The target, a PIN domain protein: MDREETYLLDANVFIEAARRYYAFDIAPPFWKALSEFAEKGKLISIDRVKNELLRGKDELSKWAKGSFFEWFKSTDDDFILTSYRRVIEWAENHSQFTQEAKKEFYDAENADAWLVAYALSNRNIIVTHEVYKPDVKKEIPIPNICRDFRIEYIDTFEMLRRLNFKFK

The starting binder, a nanobody (VHH): QLQLVESGGGLVQAGGSMRLSCAASGTLIIEIIGWHRQAPGKQRELVARILGDDIKYDDSVKGRFTISRDNTKNTVYLQMNSLKVEDTAVYYCAAVAYPPSNPYDANLYWGQGTQVTVSS

The site is largely helical. On the target, Phe79 sits beside the acidic Asp77 and Asp78, and the surface continues past Thr82 and Arg86 to Trp90 and Asn93, with Ser121 and Arg150 contributing from later in the chain. The nanobody meets it with its CDR loops and part of its framework. Numbering runs sequentially along each chain and follows no antibody scheme.

The structures and binding effects here are computed, and experiments would be needed to confirm them. Each mutant is made from, and compared with, the best design so far, called the parent.

The first mutant has leucine in place of Arg49, a CDR2 residue that forms a salt bridge with target Asp78 and lies against Phe79. Its affinity is estimated to be lower than the parent's. No reliable binding geometry emerges, but the likely cost is the charge: leucine could touch a phenyl ring, yet has nothing to offer a carboxylate.

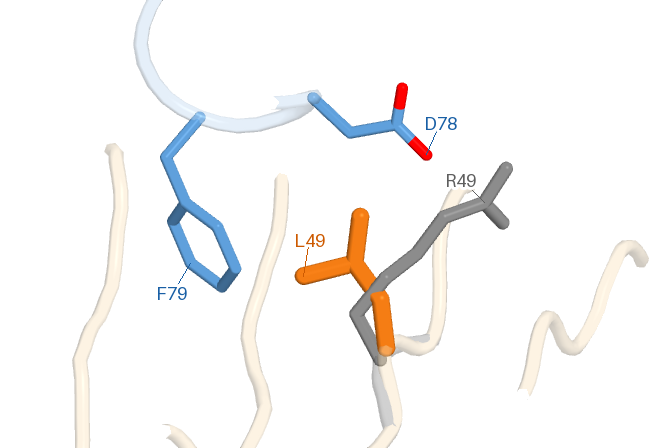
Leucine (orange) in place of Arg49 (gray), overlaid on the parent's pose, with target Asp78 and Phe79 in blue. Dashes in these pictures mark polar contacts in a single prediction; only those that persist from model to model count as bonds in the text.

In CDR3, histidine replaces Leu108, which rests against target Phe79 and Ser121. This mutant is predicted to be a weaker binder. Its placement is uncertain, though a rigid, polar ring may fit poorly in the space leucine occupies.

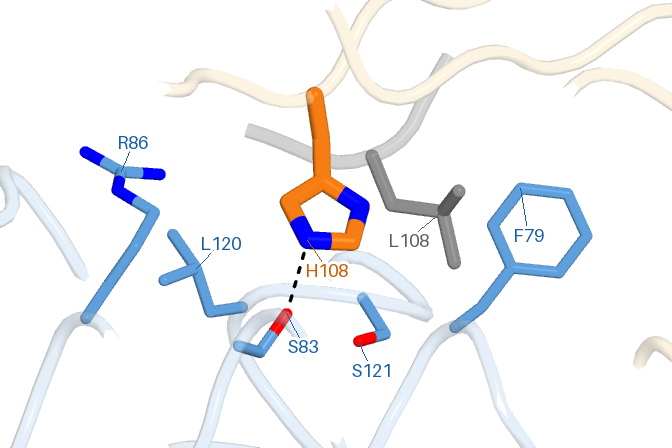
Histidine in place of Leu108, with target Phe79, Ser83, Arg86, Leu120 and Ser121.

Tyrosine goes in place of Lys56, another CDR2 partner of target Asp78. Computed affinity falls. The complex cannot be modelled with confidence, but a neutral ring cannot keep lysine's salt bridge, which again suggests that Asp78 favors positive neighbors.

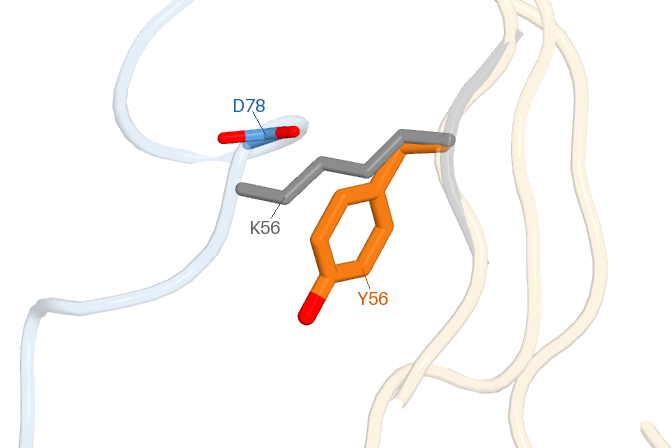
Tyrosine in place of Lys56, overlaid on the parent's pose beside target Asp78.

Next comes isoleucine in place of Ala95, a CDR3 residue that only grazes target Phe79. Affinity is estimated to be below the parent's. There is no dependable pose, and so faint a contact explains little. Perhaps the branched side chain crowds the base of the nanobody's own loop.

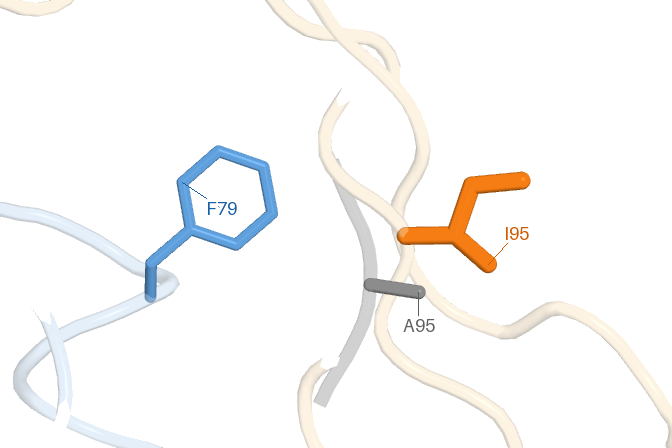
Isoleucine in place of Ala95, near target Phe79.

Back in CDR2, tyrosine replaces Arg49, the partner of target Asp78 and Phe79. The prediction is a weaker binder, with no well-defined pose. An aromatic ring and an aliphatic chain have now both fallen short of arginine, pointing to its charge as the useful feature.

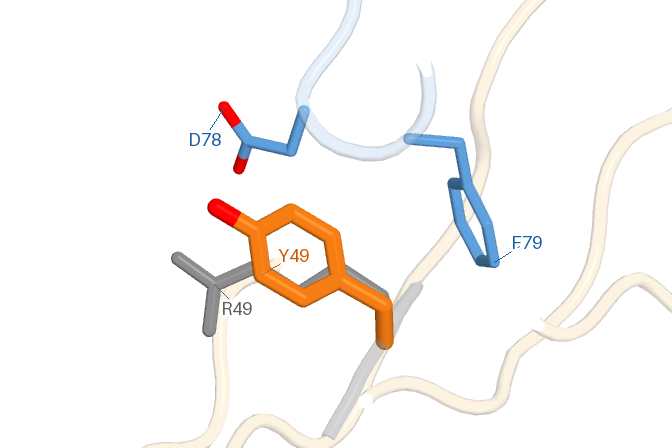
Tyrosine in place of Arg49, overlaid on the parent's pose with target Asp78 and Phe79.

Tyrosine goes in place of Pro103, which brushes target Arg86 from CDR3. Predicted affinity rises, and this mutant becomes the parent. Tyr103 lies against target Arg86 and Glu89, hydrogen bonding to Glu89 and, through its backbone, to Arg86. Binder Tyr104 gains contact with target Arg86 and Phe149 but loses its hydrogen bond to Asn93, while binder Val96 and Tyr98 ease away from the helix. The reach and polar tip of tyrosine seem to outweigh those losses.

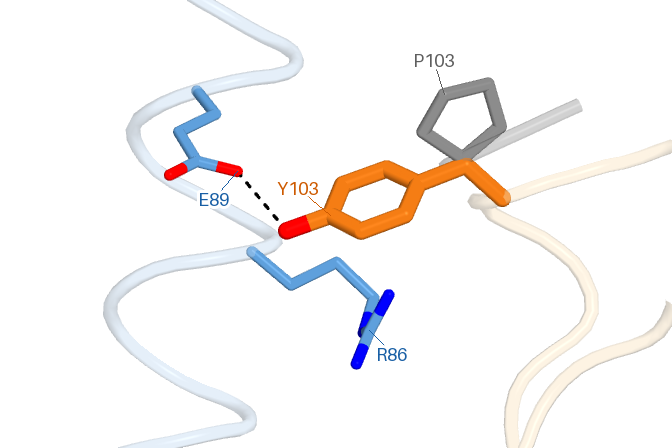
Tyrosine in place of Pro103, with target Arg86 and Glu89.

In CDR1, histidine replaces Glu31, which touches target Thr82 and forms a salt bridge with Arg86. The estimated affinity is far lower than the parent's. No trustworthy pose is found. Histidine is mostly neutral, so the probable loss is the negative charge facing the arginine.

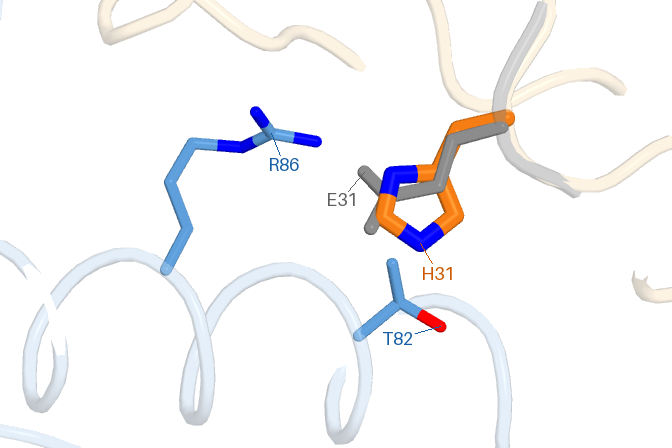
Histidine in place of Glu31, overlaid on the parent's pose with target Thr82 and Arg86.

Threonine takes the place of Leu108, against target Phe79 and Ser121. This mutant is modelled as a stronger binder and is carried forward. Thr108 stays against Ser121, hydrogen bonds to the backbone of target Leu120, and uses its own backbone to bond with target Arg123. Elsewhere, binder Arg44 and Tyr104 gain hydrogen bonds to target Asn122 and Asn93, respectively, while binder Val96 loosens from Phe79. Given the histidine result, polarity here probably helps only in a compact side chain.

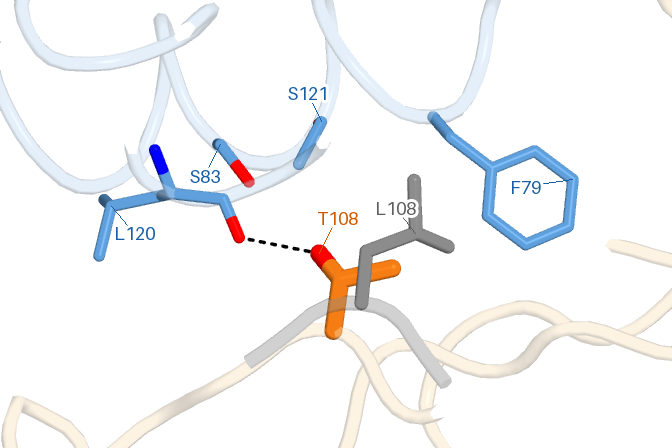
Threonine in place of Leu108, with target Phe79, Ser83, Leu120 and Ser121.

Proline now returns in place of Tyr103, which contacts and hydrogen bonds to target Arg86 and Glu89. Computed affinity drops, so tyrosine stays. Proline again only skims Arg86, supporting the idea that tyrosine's hold on the helix still matters alongside Thr108.

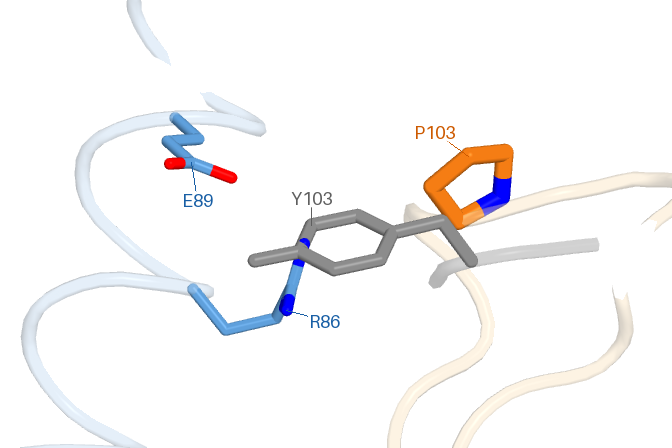
Proline in place of Tyr103, with target Arg86 and Glu89.

Tyrosine replaces Glu31, the neighbor of target Thr82 and charge partner of Arg86. Affinity is estimated to be far below the parent's. The geometry is unresolved, but the agreement with histidine suggests that a ring cannot stand in for this carboxylate.

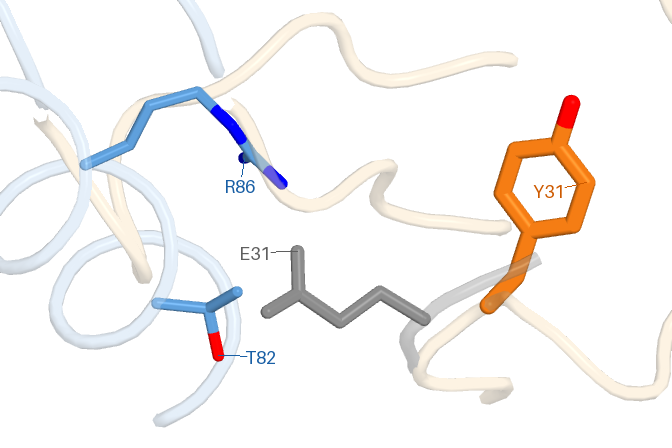
Tyrosine in place of Glu31, overlaid on the parent's pose with target Thr82 and Arg86.

At the start of CDR3, tyrosine goes in place of Ala94, whose methyl group meets target Phe79. The mutant is predicted to bind more weakly. The nanobody shifts, with Tyr94 hydrogen bonding to target Asp78 and binder Lys56 pairing with target Asp76. Meanwhile, binder Ile32 leaves Phe79 and binder His36 loses its hold on Asp77. The ring is probably too large to fit without displacing its neighbors.

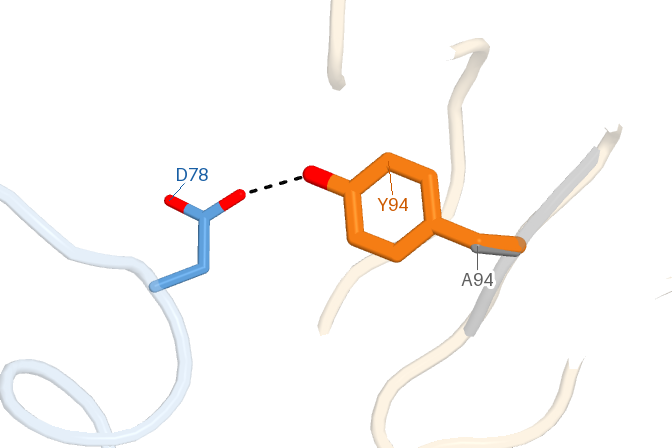
Tyrosine in place of Ala94, with the parent overlaid on the mutant's pose beside target Asp78.

One residue along, histidine replaces Ala95, at the fringe of target Phe79. Predicted affinity falls steeply, and no convincing pose emerges. As with isoleucine, added bulk is a likelier cause than the loss of alanine's slight contact.

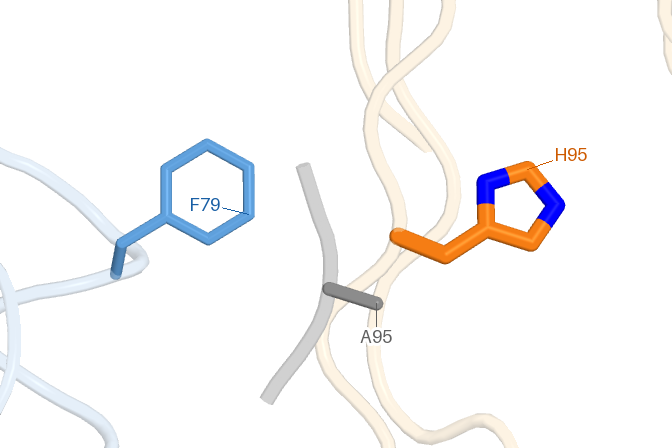
Histidine in place of Ala95, near target Phe79.

Phenylalanine goes in place of Val96, a CDR3 residue that now only just reaches target Phe79, Thr82, Ser83 and Arg86. Its affinity is estimated to be higher, and it becomes the parent. The ring settles against Thr82, Ser83, Arg86 and Leu120 of the target, apparently filling space that valine leaves open. Binder Tyr103 adds a hydrogen bond to Arg86, although binder Arg49 slips off Phe79.

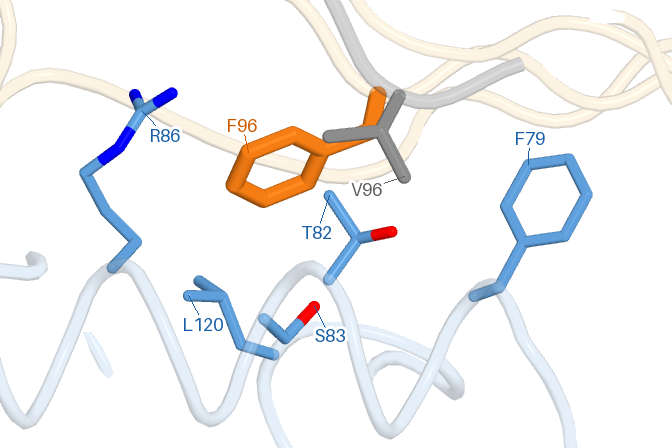
Phenylalanine in place of Val96, with target Phe79, Thr82, Ser83, Arg86 and Leu120.

Further along CDR3, arginine replaces Asn107, which touches and hydrogen bonds to target Arg123. The result is a stronger predicted binder, and the replacement is kept. Arg107 lies along target Leu120 and hydrogen bonds to the backbone of Phe149. Binder Arg49 regains Phe79 and binder Tyr104 regains Phe149. In exchange, Leu120 loses its contact with binder Phe96 and its bond to the Thr108 side chain, and binder Glu31 leaves Thr82. Arginine's long stem and donor tip seem to repay both these losses and the proximity of target Arg150, a like charge.

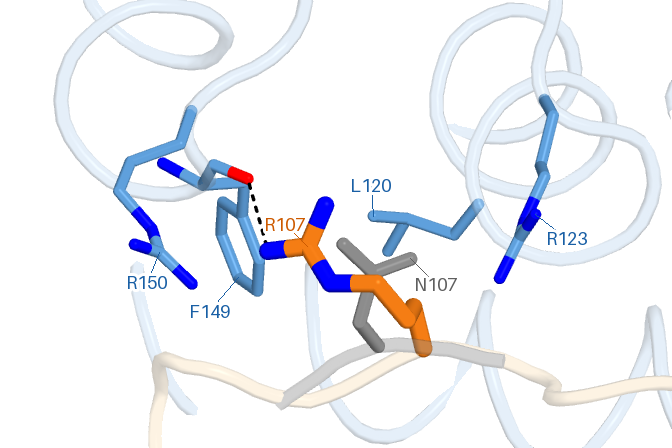
Arginine in place of Asn107, with target Leu120, Arg123, Phe149 and Arg150.

Lysine takes the place of Ala95, still scarcely in contact with target Phe79. Computed affinity drops sharply. The nanobody adopts a different pose, in which Lys95 has no lasting contact with the target. Branched, aromatic and charged side chains have all fared worse here, so size is the likely common problem.

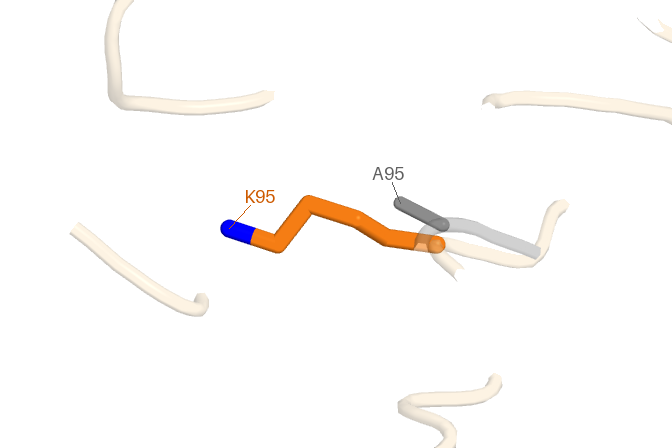
Lysine in place of Ala95, with the parent overlaid on the mutant's pose and no target residue near enough to draw.

Histidine replaces Tyr109, a CDR3 residue with no persistent target contact. Affinity is estimated to be close to that of the parent, which is retained. Histidine does not engage the target either, which probably explains the indifference.

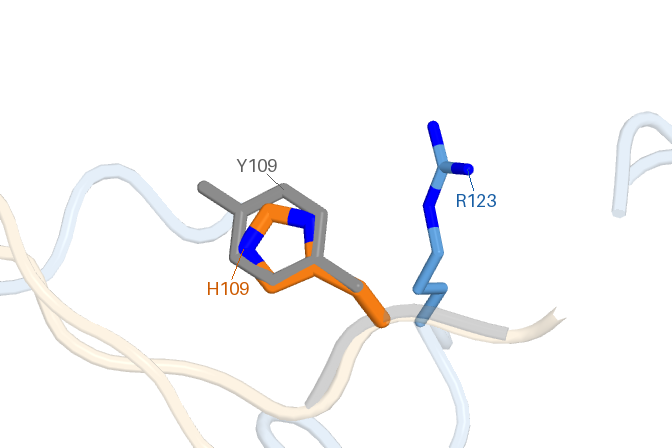
Histidine in place of Tyr109, with target Arg123.

Tryptophan goes in place of Arg107, which contacts target Leu120 and the Phe149 backbone near Arg150. This mutant is expected to be a weaker binder. The indole rests against target Leu120, Arg123 and Ile151, but the hydrogen bond to Phe149 is gone. Since asparagine also lacks that bond, it may be worth more than broader packing or relief from the like charge.

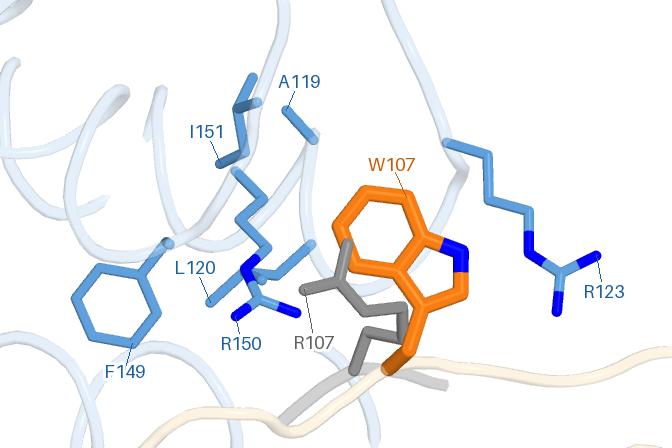
Tryptophan in place of Arg107, with target Ala119, Leu120, Arg123, Phe149, Arg150 and Ile151.

In CDR2, arginine replaces Leu51, which has no consistent partner on the target. Predicted affinity stays level, and the parent stands. Arg51 comes near the like charge of target Arg85, binder Gln43 gains a hydrogen bond to the backbone of target Ser74, and binder Ile32 loses contact with Asp78. These changes may be minor, or may cancel.

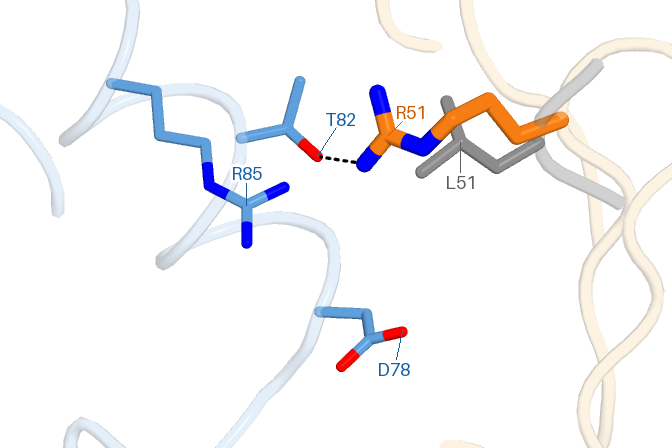
Arginine in place of Leu51, with target Asp78, Thr82 and Arg85.

The best design overall carries phenylalanine in place of Val96, tyrosine in place of Pro103, arginine in place of Asn107 and threonine in place of Leu108, all in CDR3. It is predicted to bind far better than the starting nanobody, and its interface is modelled with confidence.

Its sequence: QLQLVESGGGLVQAGGSMRLSCAASGTLIIEIIGWHRQAPGKQRELVARILGDDIKYDDSVKGRFTISRDNTKNTVYLQMNSLKVEDTAVYYCAAFAYPPSNYYDARTYWGQGTQVTVSS

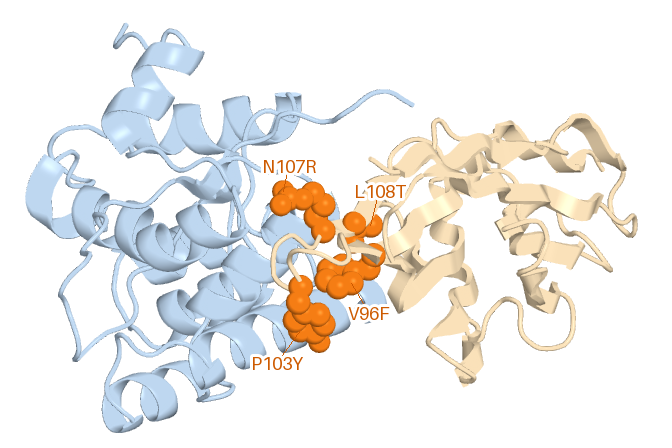
The final complex, with the target pale blue, the binder pale orange and the side chains that differ from the start as orange spheres.

The predictions favor a binder that surrounds target Phe79 and matches the charges on either side. That means positive side chains at binder positions 49 and 56 for target Asp78, and an acid at 31 for target Arg86. Binder Ile32, His36, Leu46 and Ala94 cover Phe79, while binder Tyr104 meets target Trp90 and binder Asp105 pairs with target Arg150, though of these only Ala94 has been varied.

Within CDR3, the favored choices are an aromatic ring at 96 against the target helix, tyrosine at 103 for target Arg86 and Glu89, a long hydrogen bond donor at 107 to reach the backbone of target Phe149, and a small polar residue at 108 beside target Leu120 and Ser121. Binder positions 51 and 109 look tolerant, on the evidence of a single replacement each. The predictions argue against trading the salt bridges at 31, 49 and 56 for neutral side chains, putting rings at 107 or 108, and enlarging either Ala94 or Ala95.